Tuning a minibinder against a glycosyltransferase 2-like protein

The target is a glycosyltransferase 2-like domain-containing protein from Pseudomonadota: MITVLTATYNRAYTLARLYESLERQTNKQFEWVVVDDGSTDNSKALLDGFQQTATFPMRVVEQRNSGKHVAINTGVALAGREWIFLVDSDDALPPDAIEMFLSDVKDSTRENSVGYCYRKADLAGNMVGNVITAPRLAEPVSPTEAAALYQGDLAYIFRREAMLKHPFPTFEGEKFVPELLIWNRLSDEGSIQYFDHKIIYLCEYLEDGYSANFAQNLRRNPRGFGVYYKHQIGREKSLTRKVKCLVRYVQCRVFGVLKGRKS

The starting binder is a 77-residue miniprotein: MSKKLKKELKKREKKLYKLVEKLEFYLEKIDEGDNSEVAIKAFKTALKLIKELDKYEELAEKAKDDDDDDDDDEDDF

Predicted structure:
């Protein structure tokens, strides 16, 4: 029913932890698809070894280093199961992750489901983002609304059929497209169920100063960020947030022009 | 490309970077708390940046047509 999809690039030192967390799942009714985005470290040898010892179906495919978004497109096309669970190569799953999802899908009465959204925790068990402590009148209706509510990374599981309709766009010379662009498009295909308190995903704590890494990433990938910010204007509800998206879009235009001149 | 065109392009490029930094400053202030006054300033600066980018692109096209194989003998001034 579910494909765990991992894009990896030069993460040999964390792949064993992810693999071990998959071996410790209380429910093994999944496959693991790994897209190696052109690693130059020991990743290939490790993945070959995992394929020989895995107690679940496992596939590995290699591609030219093109970015996580391209690797996700590759993996979704190759996936054999109905649901896609994206798990980064430096992260892990708690032992009940697959069991939790399969139970929640079985208990669902929704007719037009496109996805499920869970919480992440760091390796110490602390929830990423806002902890929801008060009753809400309504759950989020979109990934943009969810991002505003939870204020932290979320764990999405999406219907493969919907993801095939909305592949990440690709731009020559760039290696990044913001995921929220696609998550929002997927939410146009059907409903997403949100779980305020269920942790399905463990991440190594990466409190990145998102101003510094973000600015560099935007400068390197102005077309990917550009298409995201252009579409995000229509997704944001707040006038201030819409203006922020417009400003970022203009920055992307400038960096796109200047980058093209220097190539 | 004439040295005059290269110098003008560099001058306009510097202006573009200054406006981008000004926008980044306003974005940081917006992130610290919603402020409609700062958002208006950011919007107006973005409009100015669009106009300056258009001017830069026109000049860059003229310089590109003028000489694609200029040995990168940048301005000495």

The site is a helical stretch near the end of the target sequence, from T240 to R261. It presents a hydrophobic strip (L246, V247, V250, V254, F255, V257 and L258) interspersed with the positive charges of K244, R248, R253 and R261. The binder lays two helices along it, with nonpolar side chains on the strip and acidic ones beside the charges.

All structures and effects on binding here are computed, not measured. Each round mutates the current lead, meaning the best design so far, and compares the variant with it. Mutations are always in the binder.

Round 1. E57I replaces a helix 2 glutamate that forms a salt bridge with the target's R253 and rests against V257. The predicted verdict is sharply reduced binding. The variant cannot be placed on the target with confidence. Isoleucine could in principle cover a valine, but it offers nothing to an arginine, so the lost charge pairing is the likely cost.

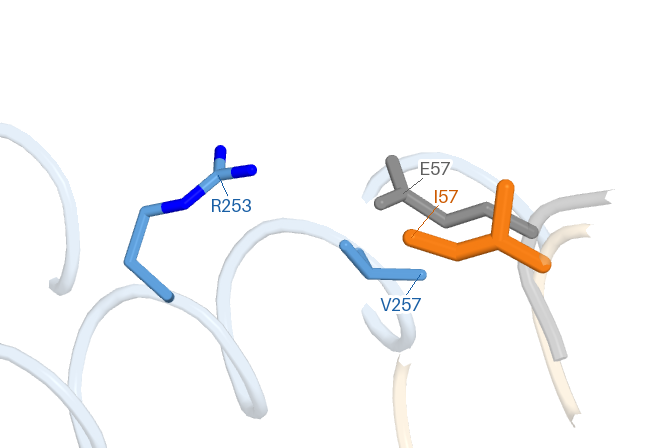
E57I beside the target's R253 and V257, with the old side chain in gray, the new one in orange and target residues in blue. Dashes in these pictures mark polar contacts in a single prediction; some don't hold up in repeat predictions, and the text doesn't count them.

Round 2. L49F and E57L change helix 2, where L49 lies against the target's V250 and V254 and E57 pairs with R253. In predicted binding, the current lead has a large advantage. No reliable bound structure emerges. The phenyl ring may crowd the valines, but removing the acid at 57 could explain the drop by itself.

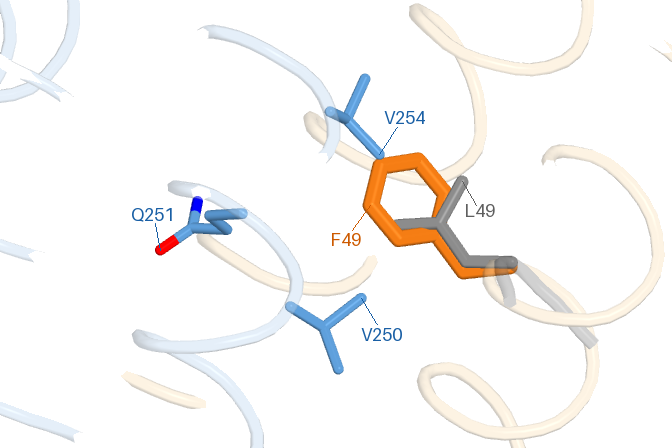
L49F with the target's V250, Q251 and V254.

Round 3. M1I alters the binder's first residue, which only grazes the target's R261. The variant is predicted to be strongly affinity-lowering. I1 makes no consistent contact with the target, and the contacts do not explain so large an effect.

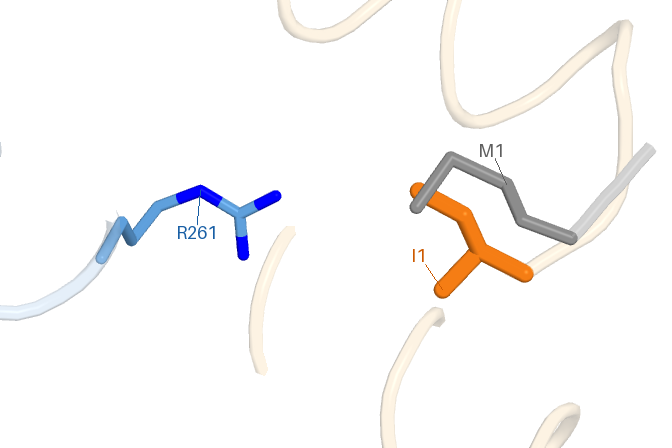
M1I and the target's R261.

Round 4. L53K comes with Y56W. L53 nestles among the target's R253, V254 and V257, while Y56 covers V257, L258 and R261 and hydrogen-bonds to that last arginine. The prediction suggests much poorer binding. The binder's position becomes uncertain. Lysine would put a positive charge between valines and next to an arginine, a plausible culprit, though the bulkier tryptophan may also contribute.

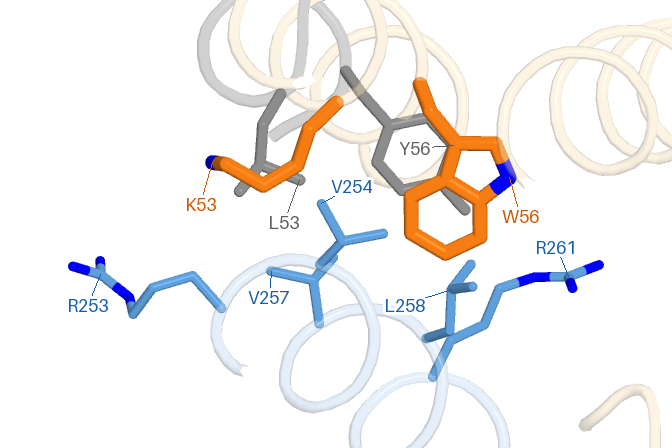
L53K and Y56W with the target's R253, V254, V257, L258 and R261.

Round 5. L53G removes the side chain that sits against the target's R253, V254 and V257. As a result, predicted affinity falls steeply. There is no trustworthy model of the complex. Glycine leaves a hydrophobic patch uncovered and tends to loosen a helix, and either could account for the loss.

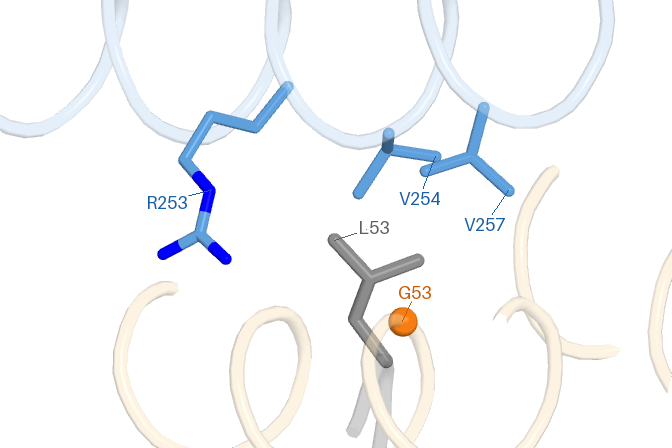
L53G with the target's R253, V254 and V257.

Round 6. E13D shortens a helix 1 residue that leans on the target's L258, and A42W enlarges a helix 2 residue that just brushes V247. The computed verdict is greatly reduced binding. No dependable binding mode is found. Tryptophan may not fit where alanine did, and aspartate has less reach and suits helices less well than glutamate, but the two effects cannot be separated.

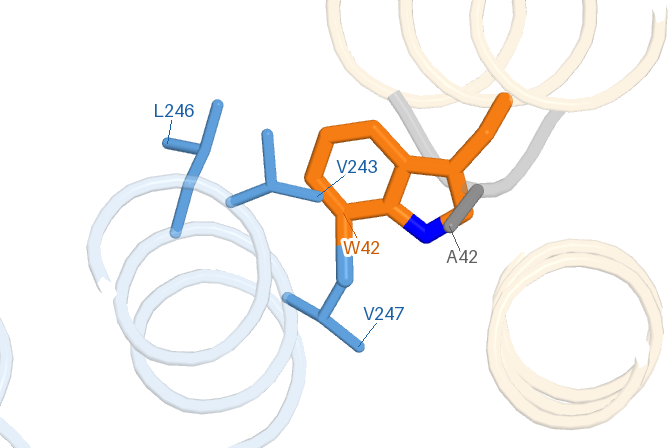
A42W with the target's V243, L246 and V247.

Round 7. L49I swaps the leucine on the target's V250 and V254 for its branched isomer. Against the current lead, the predicted binding advantage goes to the variant. I49 keeps only V250, but the binder's L16 now reaches V254 and its A46 meets V250, while the salt bridge from E24 to the target's R248 disappears. The new shape may let both helices settle more snugly on the valines. L49I is carried forward.

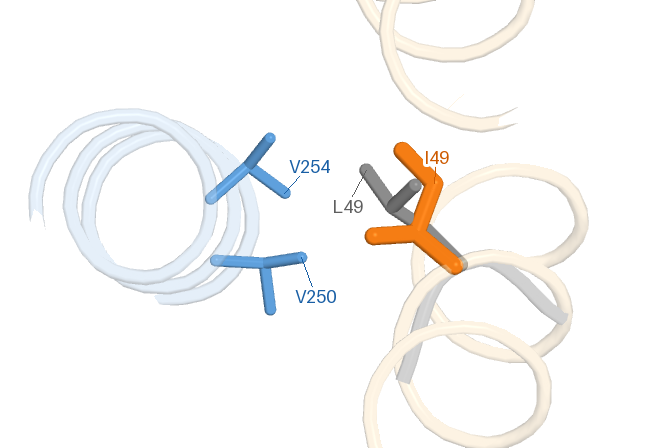
L49I with the target's V250 and V254.

Round 8. K22R changes a helix 1 residue with no lasting target contact, and A39I enlarges a helix 2 residue that scarcely reaches the target's V243. The variant is predicted to be affinity-enhancing. I39 packs against T240 and V243, while R22 still makes no stable contact. The binder's V20 also picks up Q251, A46 picks up L246, and E24 regains its bridge to R248. Filling space at this end of the site is the likelier explanation, though neither mutation is tested alone. Both join the current lead.

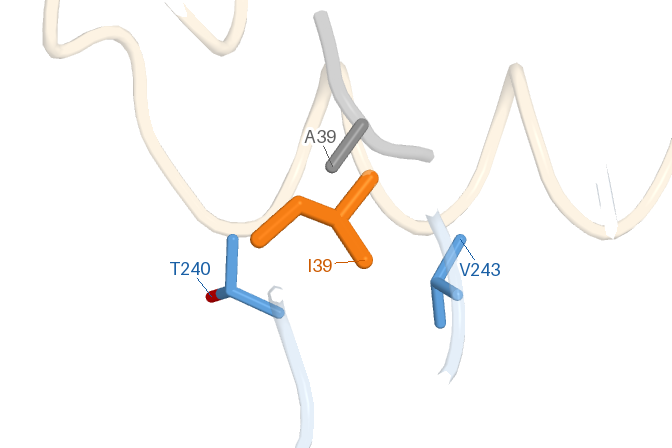
A39I with the target's T240 and V243.

Round 9. L16I and A46G alter two residues on the hydrophobic strip: L16 touches the target's V254, and A46 touches L246 and V250. Modelling suggests far poorer binding. The variant has no well-defined placement. Glycine removes a close-fitting methyl group and may weaken helix 2, while isoleucine's branching may fit badly at 16. Either or both could be responsible.

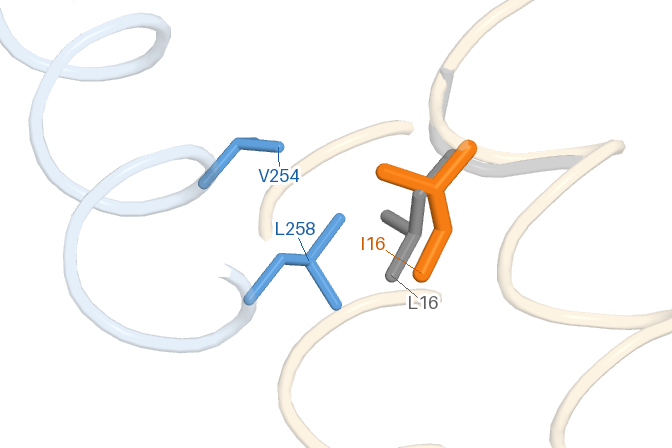
L16I with the target's V254 and L258.

Round 10. E24D shortens the acid that pairs with the target's R248 and hydrogen-bonds to Q251, and F43Y adds a hydroxyl to the ring resting on L246. With these changes, predicted affinity increases. D24 keeps both partners and adds a salt bridge to R219, from outside the main helical stretch, while Y43 stays on L246. The shorter acid may sit better between the arginines, but the tyrosine's share of the gain is unknown. The current lead takes on both mutations.

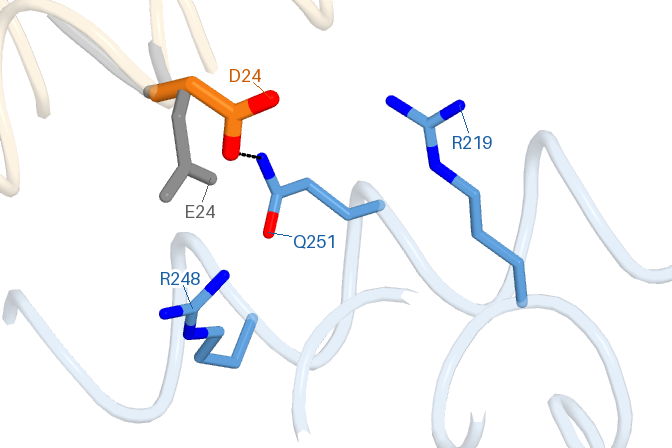
E24D with the target's R219, R248 and Q251.

Round 11. V20I is paired with I49L, a return to the original leucine. V20 lies against the target's Q251, V254 and F255, with a backbone hydrogen bond to Q251, and I49 touches V250. The predicted verdict is essentially unchanged binding. I20 keeps the valine's contacts and L49 regains V254, while the binder's D24 loses R219 and its A46 loses L246. The changes may offset each other, or isoleucine at 49 may matter less in this background. Neither is kept.

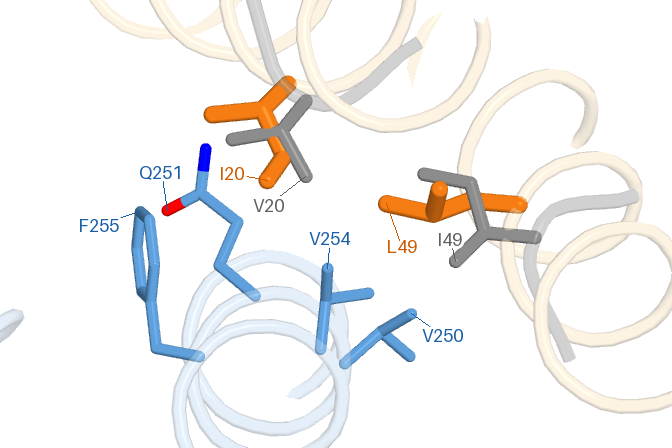
V20I and I49L with the target's V250, Q251, V254 and F255.

Round 12. D24N and E57F remove an acid from each helix. D24 engages the target's R219, R248 and Q251, and E57 engages R253 and V257. Computed binding favors the current lead by a wide margin. The prediction settles on no clear arrangement. Asparagine can hydrogen-bond but cannot form a salt bridge, and phenylalanine is uncharged too. Since losing E57 is already costly in round 1, the effect of D24N remains unclear.

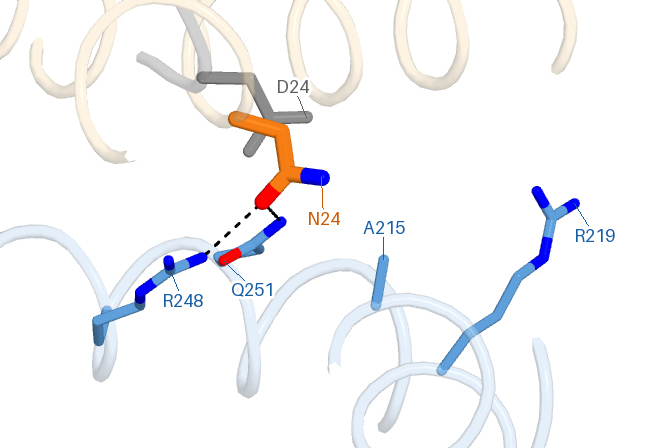
D24N with the target's A215, R219, R248 and Q251.

Round 13. L23P replaces a helix 1 leucine on the target's V247 and Q251, and L53F replaces the one on R253, V254 and V257. The variant is predicted to be affinity-lowering. P23 keeps only V247, and F53 holds the valines but loses R253. Elsewhere the binder's E21 takes over R219 from D24, I30 leaves K244, and A46 shifts from L246 to V247. Proline probably distorts helix 1, though the larger ring could also displace the binder.

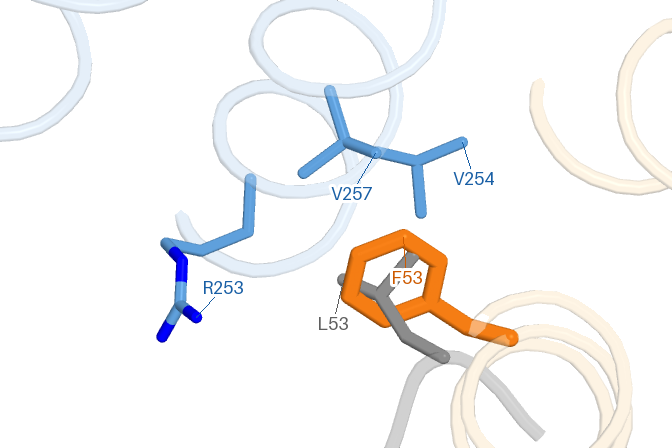
L53F with the target's R253, V254 and V257.

Round 14. A60L enlarges a helix 2 residue that touches the target's R261. The prediction suggests about the same binding. L60 touches that arginine and nothing new, so the extra bulk seems to find little to cover at this edge of the site. The current lead keeps alanine.

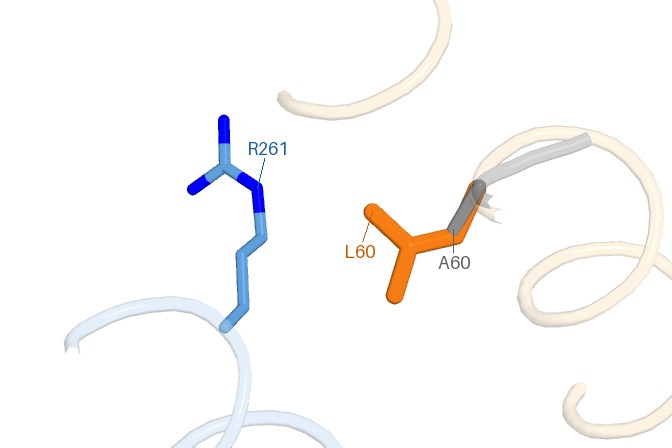
A60L with the target's R261.

Round 15. L47M and D54E change two helix 2 residues, neither in regular contact with the target. Under these mutations, predicted affinity holds. M47 reaches the target's L246, while E54 remains uninvolved. The binder's Y43 and A46 already cover that leucine, which may be why the methionine adds little. Neither mutation is adopted.

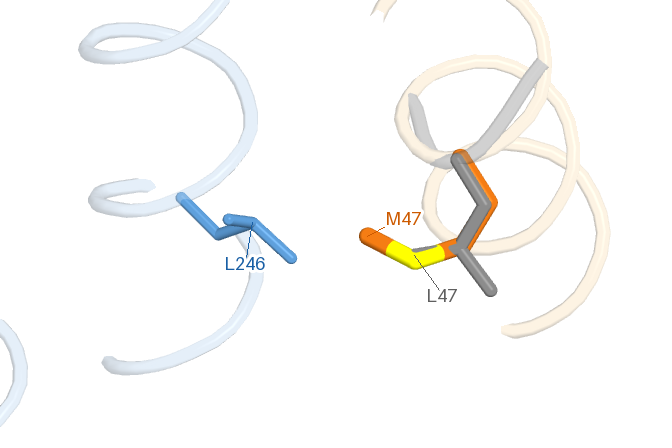
L47M with the target's L246.

Round 16. Y17E puts an acid in place of a helix 1 ring that lies on the target's F255 and L258. The computed verdict is binding much as before. E17 loses F255 but stays against L258, presumably through the nonpolar stem of its side chain. The binder's V20 also covers F255 in the current lead, which may make the ring dispensable. Tyrosine stays.

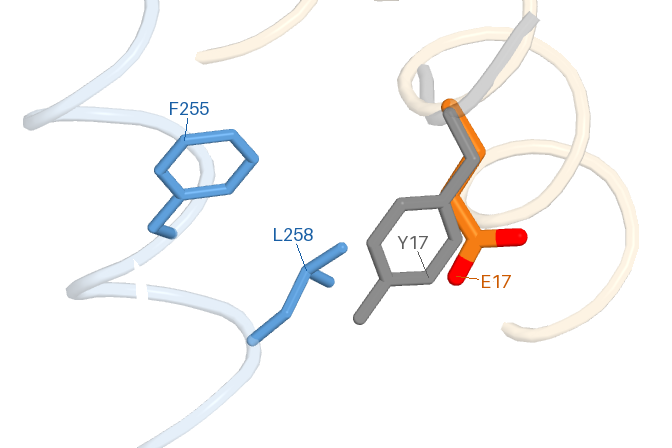
Y17E with the target's F255 and L258.

Round 17. E57Y and A60W introduce aromatic rings where E57 engages the target's R253 and V257 and A60 touches R261. The predicted binding advantage lies with the current lead. Y57 makes no persistent contact, and W60 rests on R261. The binder's E13 gains a salt bridge to R261, while A46 loses L246. The missing charge pair with R253 is again the likely cost, although the drop is milder than in the other variants at 57 and the tryptophan's role is unresolved.

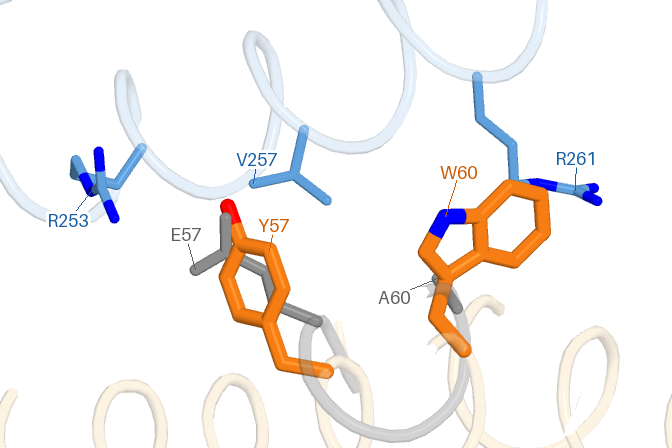
E57Y and A60W with the target's R253, V257 and R261.

Round 18. D54E, now on its own, lengthens an acid that has no steady partner on the target. The variant is predicted to be affinity-preserving. E54 finds no partner either. The bridge from the binder's D24 to the target's R219 drops out, as in round 11, which suggests that this contact is not essential. The current lead stands.

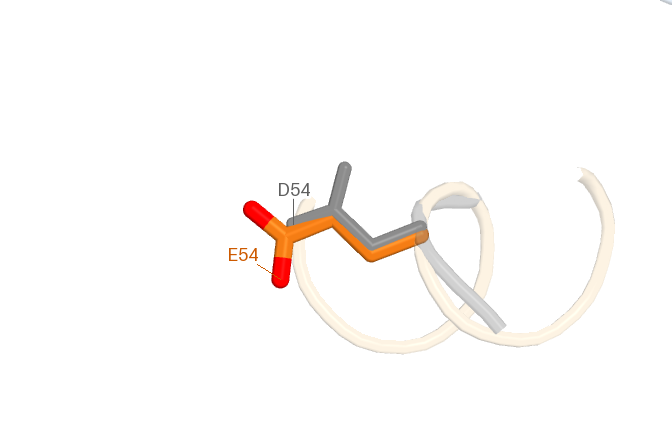
D54E, with no target residue close enough to be drawn.

The best design overall is the one from round 10, carrying K22R, E24D, A39I, F43Y and L49I. It is predicted to bind far better than the starting design, and its interface is modelled with confidence.

Its sequence is: MSKKLKKELKKREKKLYKLVERLDFYLEKIDEGDNSEVIIKAYKTALKIIKELDKYEELAEKAKDDDDDDDDDEDDF

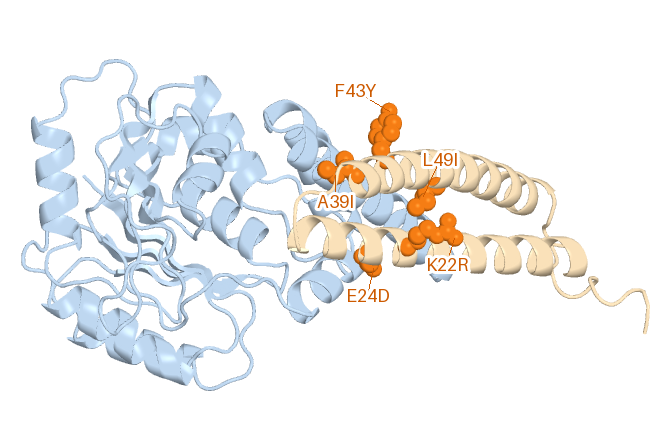
The final complex, with the target in pale blue, the binder in pale orange and side chains that differ from the start as orange spheres.

For this target, the predictions favor close-fitting nonpolar side chains along the hydrophobic strip. On the binder's helix 1, L16, V20, L23 and L27 cover the stretch from the target's K244 to F255. On helix 2, A46, I49 and I50 gather around V250, L53 sits on V254 and V257, and Y56 covers V257, L258 and R261. The other end is held by a ring at 43 on L246 and an isoleucine at 39 on T240 and V243, the latter introduced in a paired change.

The predictions also favor acids facing the target's positive charges. The best-supported case is the binder's E57 opposite R253, since every variant without it fares worse. D24 pairs with R248 and hydrogen-bonds to Q251, and D31 pairs with K244, though D31 is never varied. The edges are more forgiving, with glutamate at 17 or 54 and leucine at 60 making little predicted difference.

The clearest things to avoid are an uncharged residue at 57 and glycine at 53, along with the unexplained M1I. Lysine at 53, glycine at 46, proline at 23 and tryptophan at 42 also look unfavorable, but each appears only alongside another mutation. Overall, the predictions favor intact helices, a snug hydrophobic fit and acids within reach of the target's arginines.